# Fitting a helical minibinder to a LytTR-type domain

A surface that mixes oily and charged groups poses a double problem: a binder must cover the nonpolar side chains without depriving the charged ones of water or a partner. This site, on an HTH LytTR-type domain-containing protein from Bacteroidota, set leucine and phenylalanines from a helix beside a strand and loop bearing histidine, lysine, aspartate and isoleucine.

Target sequence: MKPKEQSVLLKIKSAEILFSVYPKDILYIEADGNFCKIKLVDGEIIKVAQRLCHYNTLFPQTIFCRIHKSYLLNLNHVKHYDKIDKCAVLVSNEKIPVSKRKTKDFLSQFFNKN

Starting minibinder, 92 residues: MSEEERERREEERHWLKIMKRAAESFIKIYKEYVASGGKDEDAKEEVEEWRDFIKLLYGYFMRKFPDSKYKEEVERIFRRVMEVYEKFKALQ

Backbone model:
Amino acid sequence: MKPKEQSVLLKIKSAEILFSVYPKDILYIEADGNFCKIKLVDGEIIKVAQRLCHYNTLFPQTIFCRIHKSYLLNLNHVKHYDKIDKCAVLVSNEKIPVSKRKTKDFLSQFFNKN
Amino acid sequence: MSEEERERREEERHWLKIMKRAAESFIKIYKEYVASGGKDEDAKEEVEEWRDFIKLLYGYFMRKFPDSKYKEEVERIFRRVMEVYEKFKALQ
């Protein structure tokens, strides 16, 4: 794990508010129409006028994994994988779907990283 | 027993339970494949996927909990799965 990459403070603009966010504090980023919702570990949601692919290139894939066309997931907050329901289960107990095409790469990164 | 030891023991049991249920699912899908006379291509794919998943679970458990009192039980489950998988491969 590379502390410098996780400690870089991101400035995220949502409407009139500028949020300062560390990557380690992000649970996942979800596509929502023309916006993304950045879900934080403390439960806060930041809406941003950006496509999910923007964030896909911003973070290392060893930390943030694109597990679904609508979800970019922080692997450090994944508790386990429910293979029957095909979902990543987060430390928040939220279940995030993992698409079939993404499953092998997700599982490899999740189990090898821990 | 300390609070930390209790929490670790419960985590070990949690992962053991996941391993057991995965093994049960693997055996079930293997039996469905055999019952189809080897013609159910979806079941064939699922046998491979469950085996791969169980290998990941096994590696994770042994790495995370090297001193677990459940190691032999996890080893028995894994050995059972691999034995059944060899029978599956022999049908190919």

Binding was never measured; every structure and outcome here is a computational prediction. Each variant was built on the current lead, initially the starting design, and compared with it.

## 1. W50E+L57F

In the binder's second helix, W50 rested against target K83 and I84, and L57 against target F111. The pair of edits was disfavored by the calculation, and no reliable binding pose emerged. Glutamate may have been a poor cover for isoleucine, though the bulkier F57 could also have been responsible.

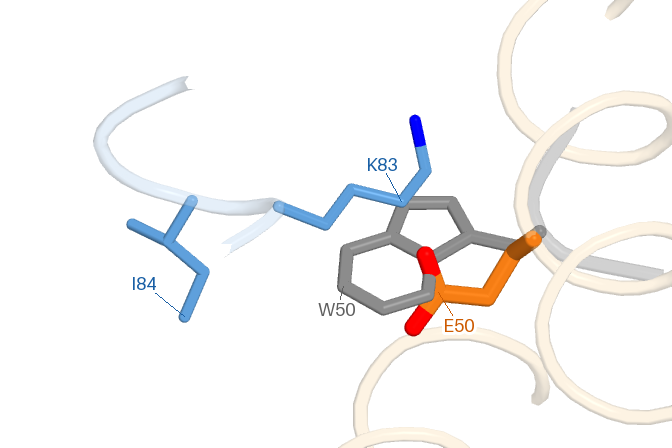
W50E near target K83 and I84, overlaid on the earlier pose, with the old side chain gray, the new one orange and target residues blue. Here and below, any dashes link polar atoms that lie close in one sampled model; the discussion ignores those that don't recur across predictions.

## 2. W15Q+I18Q+F53W

First-helix residues W15 and I18 both met target H80, with W15 also reaching F111. F53, in the second helix, lay among target Y81, K83, L107 and F111. The variant was computed to be unfavorable and could not be placed with confidence. The glutamines removed nonpolar surface while tryptophan added central bulk, and either might have spoiled the fit.

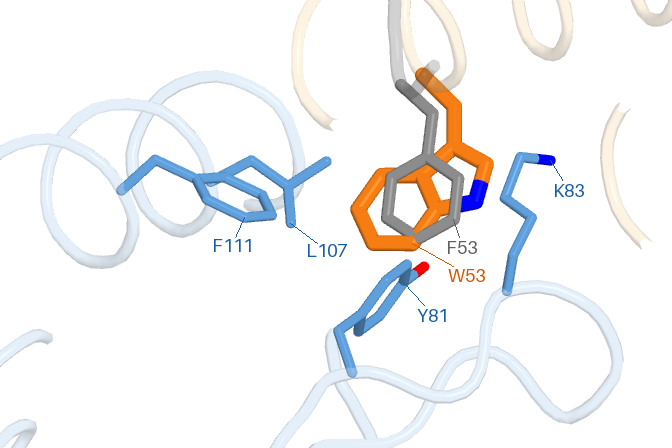
F53W with target Y81, K83, L107 and F111.

## 3. E49D+F53D

Binder E49, in the second helix, formed a salt bridge with target K83, a turn away from F53 and its largely hydrophobic surroundings. The calculation disfavored the two aspartates, leaving the pose uncertain. D49 had less reach, and D53 would have brought a charge against leucine and phenylalanine, probably at a cost in lost hydration.

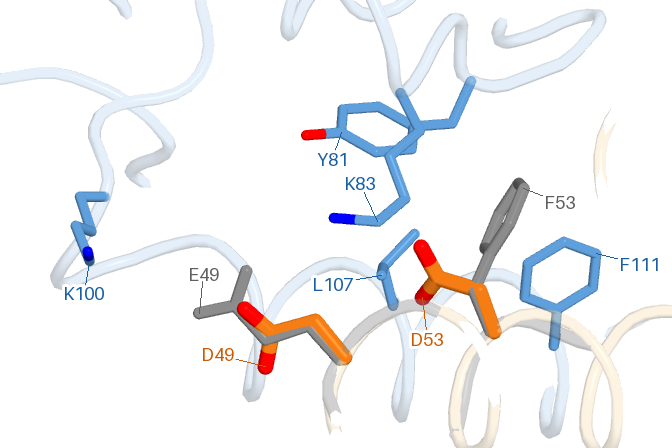
F53D and E49D overlaid on the earlier pose, with target Y81, K83, K100, L107 and F111.

## 4. H14L+E49V+L56V

H14, in the binder's first helix, only grazed target H80. E49 paired with target K83, and second-helix L56 touched target L107 and F111. This combination was computed to be unfavorable, with no dependable arrangement of the chains. Valine carries no charge, is shorter than leucine and suits helices less well, so several explanations remained open.

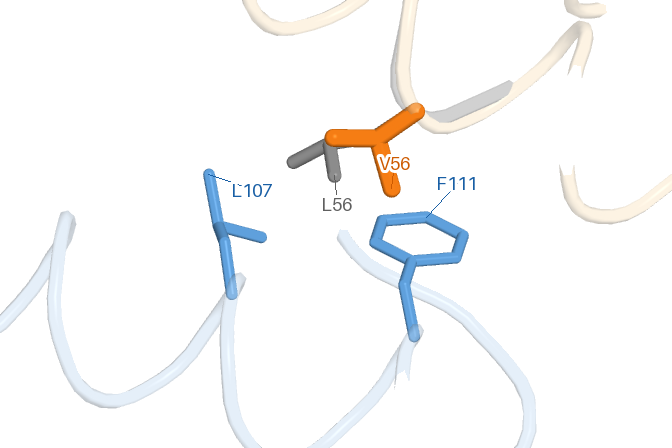
L56V overlaid on the earlier pose, with target L107 and F111.

## 5. E49F

This edit alone replaced the binder glutamate that paired with target K83. It was disfavored by the calculation, and the model found no convincing pose. A flexible acid apparently suited this lysine-flanked position better than a rigid nonpolar ring, whether through charge, shape or both.

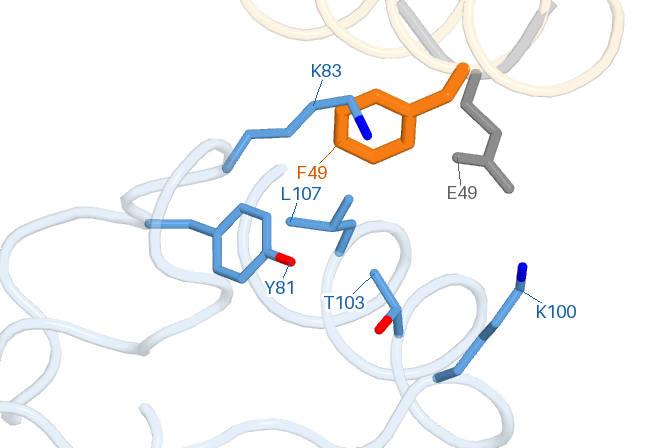
E49F overlaid on the earlier pose, with target Y81, K83, K100, T103 and L107.

## 6. S25I+E49L

Binder S25, in the first helix, brushed target I84, while E49 supplied the salt bridge to target K83. The result was computed to be unfavorable, without a trustworthy pose. Leucine's showing agreed with a preference for glutamate at 49, although crowding by I25 could not be excluded.

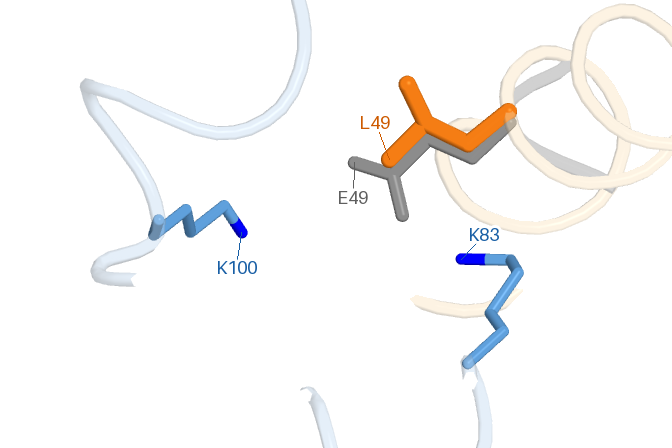
E49L overlaid on the earlier pose, with target K83 and K100.

## 7. E49W+W50D+Y60I

Binder E49 and W50 together engaged target K83, and W50 also covered I84. Farther along the second helix, Y60 leaned on target F111. The calculation disfavored the variant and gave no secure placement. Nearly swapping the acid and the ring may have mismatched both with their neighbors, and an aromatic partner for F111 was removed too.

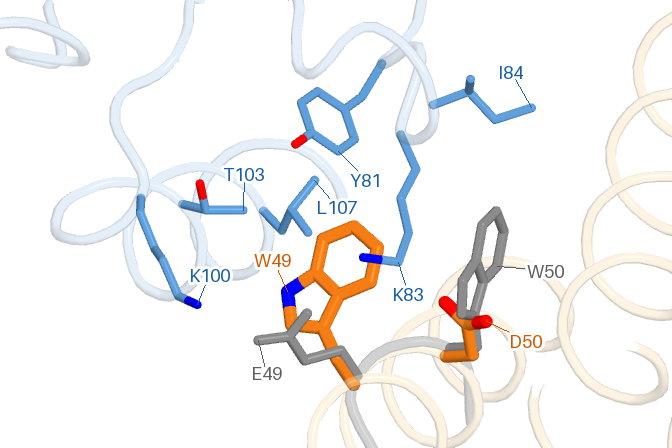
E49W and W50D overlaid on the earlier pose, with target Y81, K83, I84, K100, T103 and L107.

## 8. I18F+R63Q

Binder I18 sat against target H80, and second-helix R63 hydrogen-bonded to the backbone of target F111 and N114. These edits were computed to be unfavorable, and the pose was unresolved. The ring may have been too large, or glutamine too short to reach that backbone.

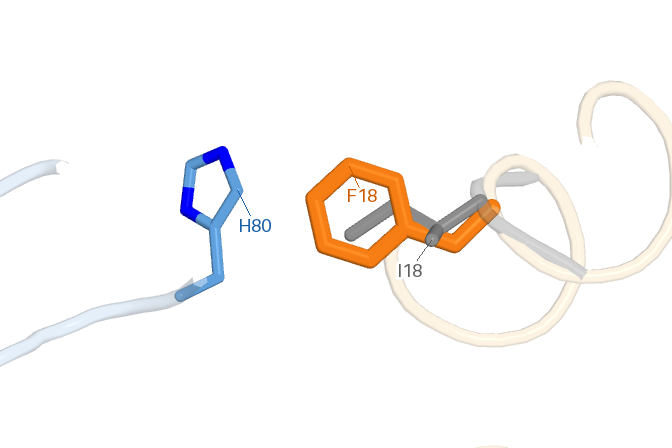
I18F overlaid on the earlier pose, with target H80.

## 9. A22H+Y60R

A22, in the binder's first helix, had no steady contact with the target, while Y60 lay against target F111. The pair was favored by the calculation and became the current lead.

H22 reached target D82, K83 and I84 and hydrogen-bonded to the K83 backbone. R60 lay along target F110 and F111 and hydrogen-bonded to the F110 backbone, despite the like charge of target K113 nearby. Binder R21 gained a salt bridge to target D82, and both R21 and S25 settled against I84. Binder W15 lost target F111, and the E49 bridge to target K83 lapsed, so that bridge was not indispensable. Broader coverage of the loop and new backbone hydrogen bonds plausibly outweighed the losses, but neither edit could be credited separately.

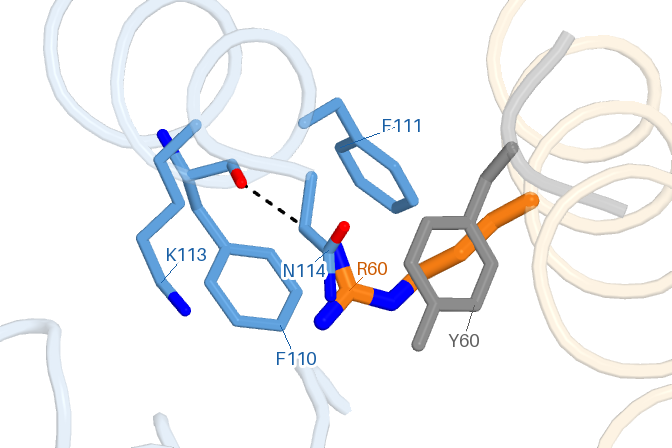
Y60R with target F110, F111, K113 and N114.

## 10. I18V+F53L+R60Q

Binder I18 contacted target H80, F53 occupied the patch around target Y81 and L107, and R60 engaged target F110 and F111. The variant was strongly disfavored by the calculation, with no credible pose. Three side chains shrank with nothing enlarged to compensate, which may have loosened the interface.

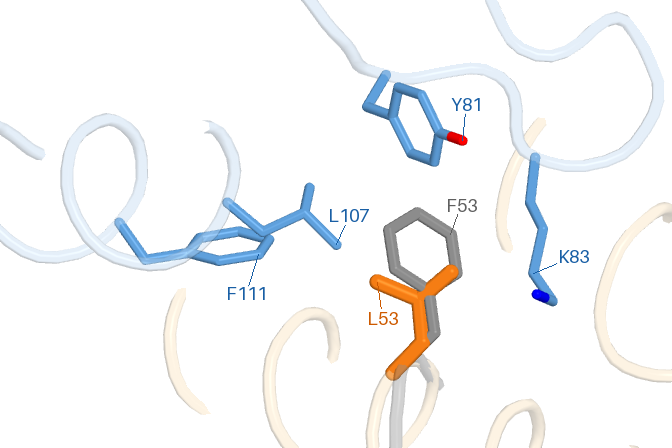
F53L with target Y81, K83, L107 and F111.

## 11. I18L+R21H+L56M

In the binder's first helix, I18 met target H80, while R21 formed salt bridges with target D82 and D85 and lay against I84. Binder L56 touched target F111. The set was computed to be highly unfavorable and yielded no firm placement. Histidine, shorter and mostly neutral, was a likely poor substitute for arginine beside the aspartates, though the milder edits were not tested separately.

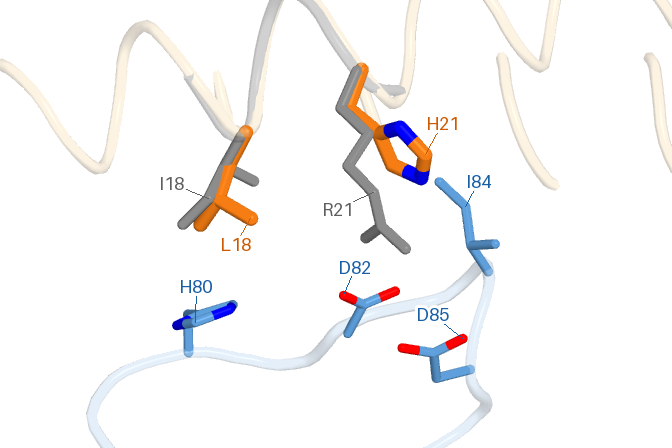
R21H and I18L overlaid on the earlier pose, with target H80, D82, I84 and D85.

## 12. R21L+F53W+R60Y

Binder R21 paired with the target's aspartates, F53 sat in the central hydrophobic patch, and R60 bonded to the target F110 backbone. The calculation disfavored this variant by a wide margin, and its pose was indeterminate. Loss of the arginines' polar contacts offered one explanation, and crowding by W53 another.

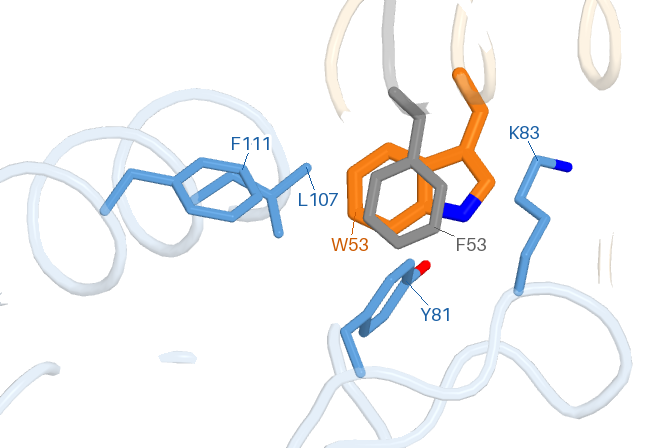
F53W with target Y81, K83, L107 and F111.

## 13. W50F

The indole of binder W50 covered target K83 and I84. Its replacement was computed to be favorable, and this variant became the current lead. F50 kept the same partners, while binder W15 regained target F111 and E49 recovered its bridge to target K83. The smaller ring probably preserved the nonpolar cover while letting the helices seat more comfortably.

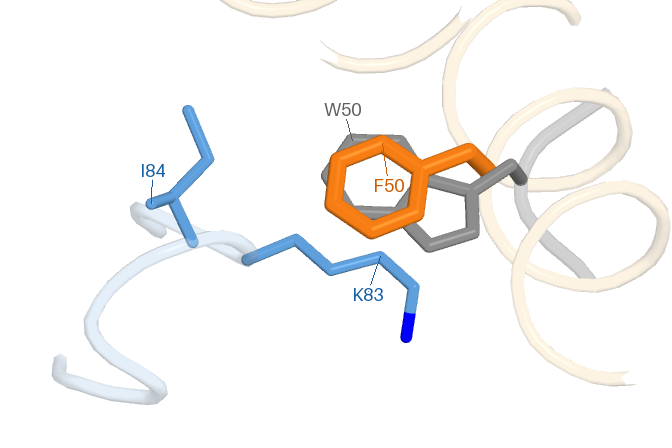
W50F with target K83 and I84.

## 14. S25L+F50D+F53D

Binder S25 and F50 flanked target I84, with F50 also on K83, and F53 contacted target Y81, K83, L107 and F111. The edits were disfavored by the calculation. The binder adopted another pose, with L25 against target H68, Y71 and P97, D50 skimming target H68, and D53 salt-bridged to target K86. Replacing both rings with acids likely undermined the original fit, and the new ion pair did not make up for it.

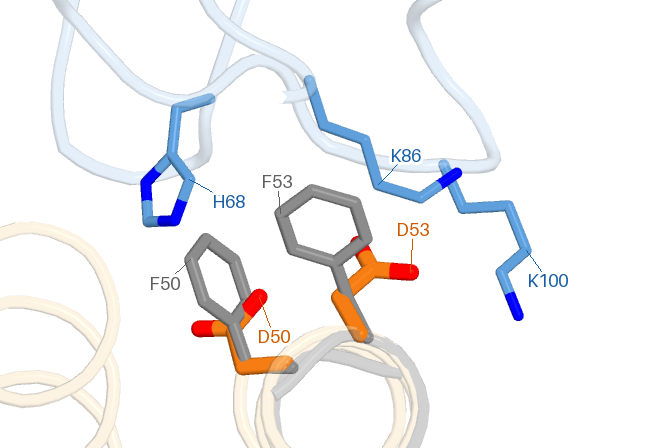
F53D and F50D with target H68, K86 and K100, the old binder overlaid on the new pose.

## 15. H14Y

Binder H14 now lay against target K79 and H80 and hydrogen-bonded to H80. Tyrosine here was computed to be strongly unfavorable. The pose changed, leaving Y14 in only glancing contact with target T57. The larger ring may have been hard to accommodate in this lead, but the contacts did not establish why.

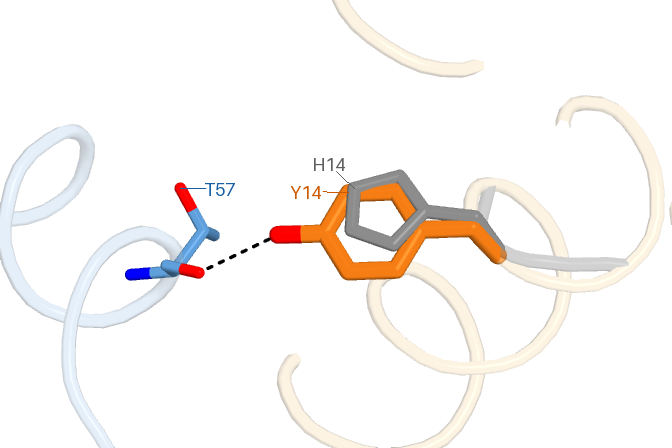
H14Y with target T57, the old binder overlaid on the new pose.

## 16. H14Y+L56W

Binder H14 engaged target K79 and H80, and L56 rested on target F111. Together the edits were heavily disfavored by the calculation.

Y14 contacted and hydrogen-bonded to target H80, but W56 reached only target F111, from which binder W15, L57 and R60 all withdrew. New salt bridges, from binder E45 to target K100 and binder E46 to target K86, did not compensate. The indole seemed to displace its neighbors without finding additional partners.

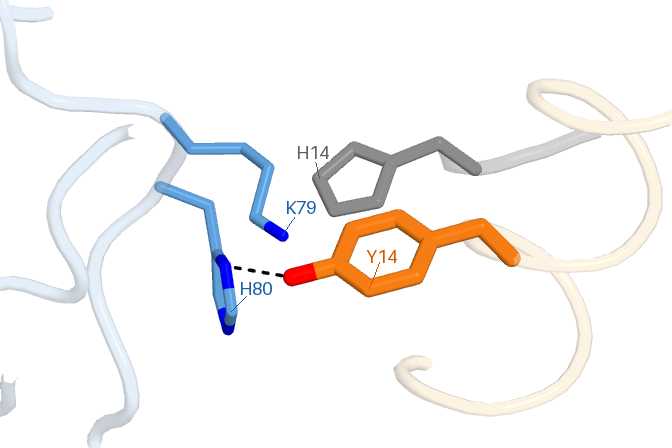
H14Y with target K79 and H80.

## 17. H14Y+F53V+L56W

Binder H14 met target K79 and H80, F53 spanned target Y81, K83, L107 and F111, and L56, a helical turn away, touched F111. This combination was strongly favored by the calculation and became the current lead.

Y14 hydrogen-bonded to target H80, and V53 touched only target Y81 and K83. W56 now spread across target H80, F110, F111 and N114 and hydrogen-bonded to the N114 backbone. Binder W15, L57 and R60 again lost target F111, but W15 gained target K79, and E49 nestled against target K83 and L107.

F53V was the only difference from variant 16, so it accounted for the reversal in this background. Shrinking residue 53 probably made room for the indole to seat fully. Valine was never tried without the other two edits.

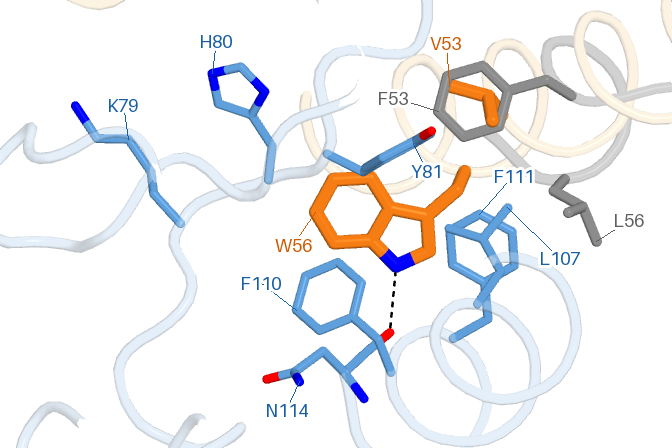
F53V and L56W with target K79, H80, Y81, L107, F110, F111 and N114.

## What the predictions favor

Variant 17 was the best overall. It carried H14Y+A22H+W50F+F53V+L56W+Y60R, had a confidently modelled interface, and was computed to be far more favorable than the start.

Final sequence: MSEEERERREEERYWLKIMKRHAESFIKIYKEYVASGGKDEDAKEEVEEFRDVIKWLYGRFMRKFPDSKYKEEVERIFRRVMEVYEKFKALQ

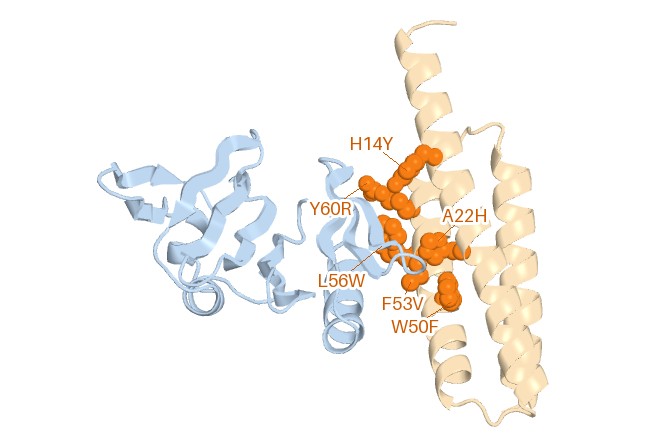
The whole final complex, with the target pale blue, the binder pale orange and side chains that differ from the start as orange spheres.

At the target's F110 and F111, the predictions favored a broad aromatic side chain, binder W56, accompanied by a small nonpolar V53. Target H80 was covered by binder Y14, W15, I18 and W56, with Y14 supplying a hydrogen bond. R60 arrived in a favorable pair but was not among the final main contacts.

Along the target's D82–I84 stretch, the favored design offered complementary charge and compact cover: binder R21 for D82, E46 and E49 for K83, H22 for the K83 backbone, and S25 and F50 against I84, with phenylalanine preferred to tryptophan at 50.

The predictions argued against phenylalanine at binder position 49, and against Y14, alone or with W56, while F53 remained. Less firmly, since other edits accompanied them, they discouraged acids at 50 or 53, tryptophan at 53, other replacements of E49, and loss of R21. Above all, they favored choosing the sizes of neighboring side chains together.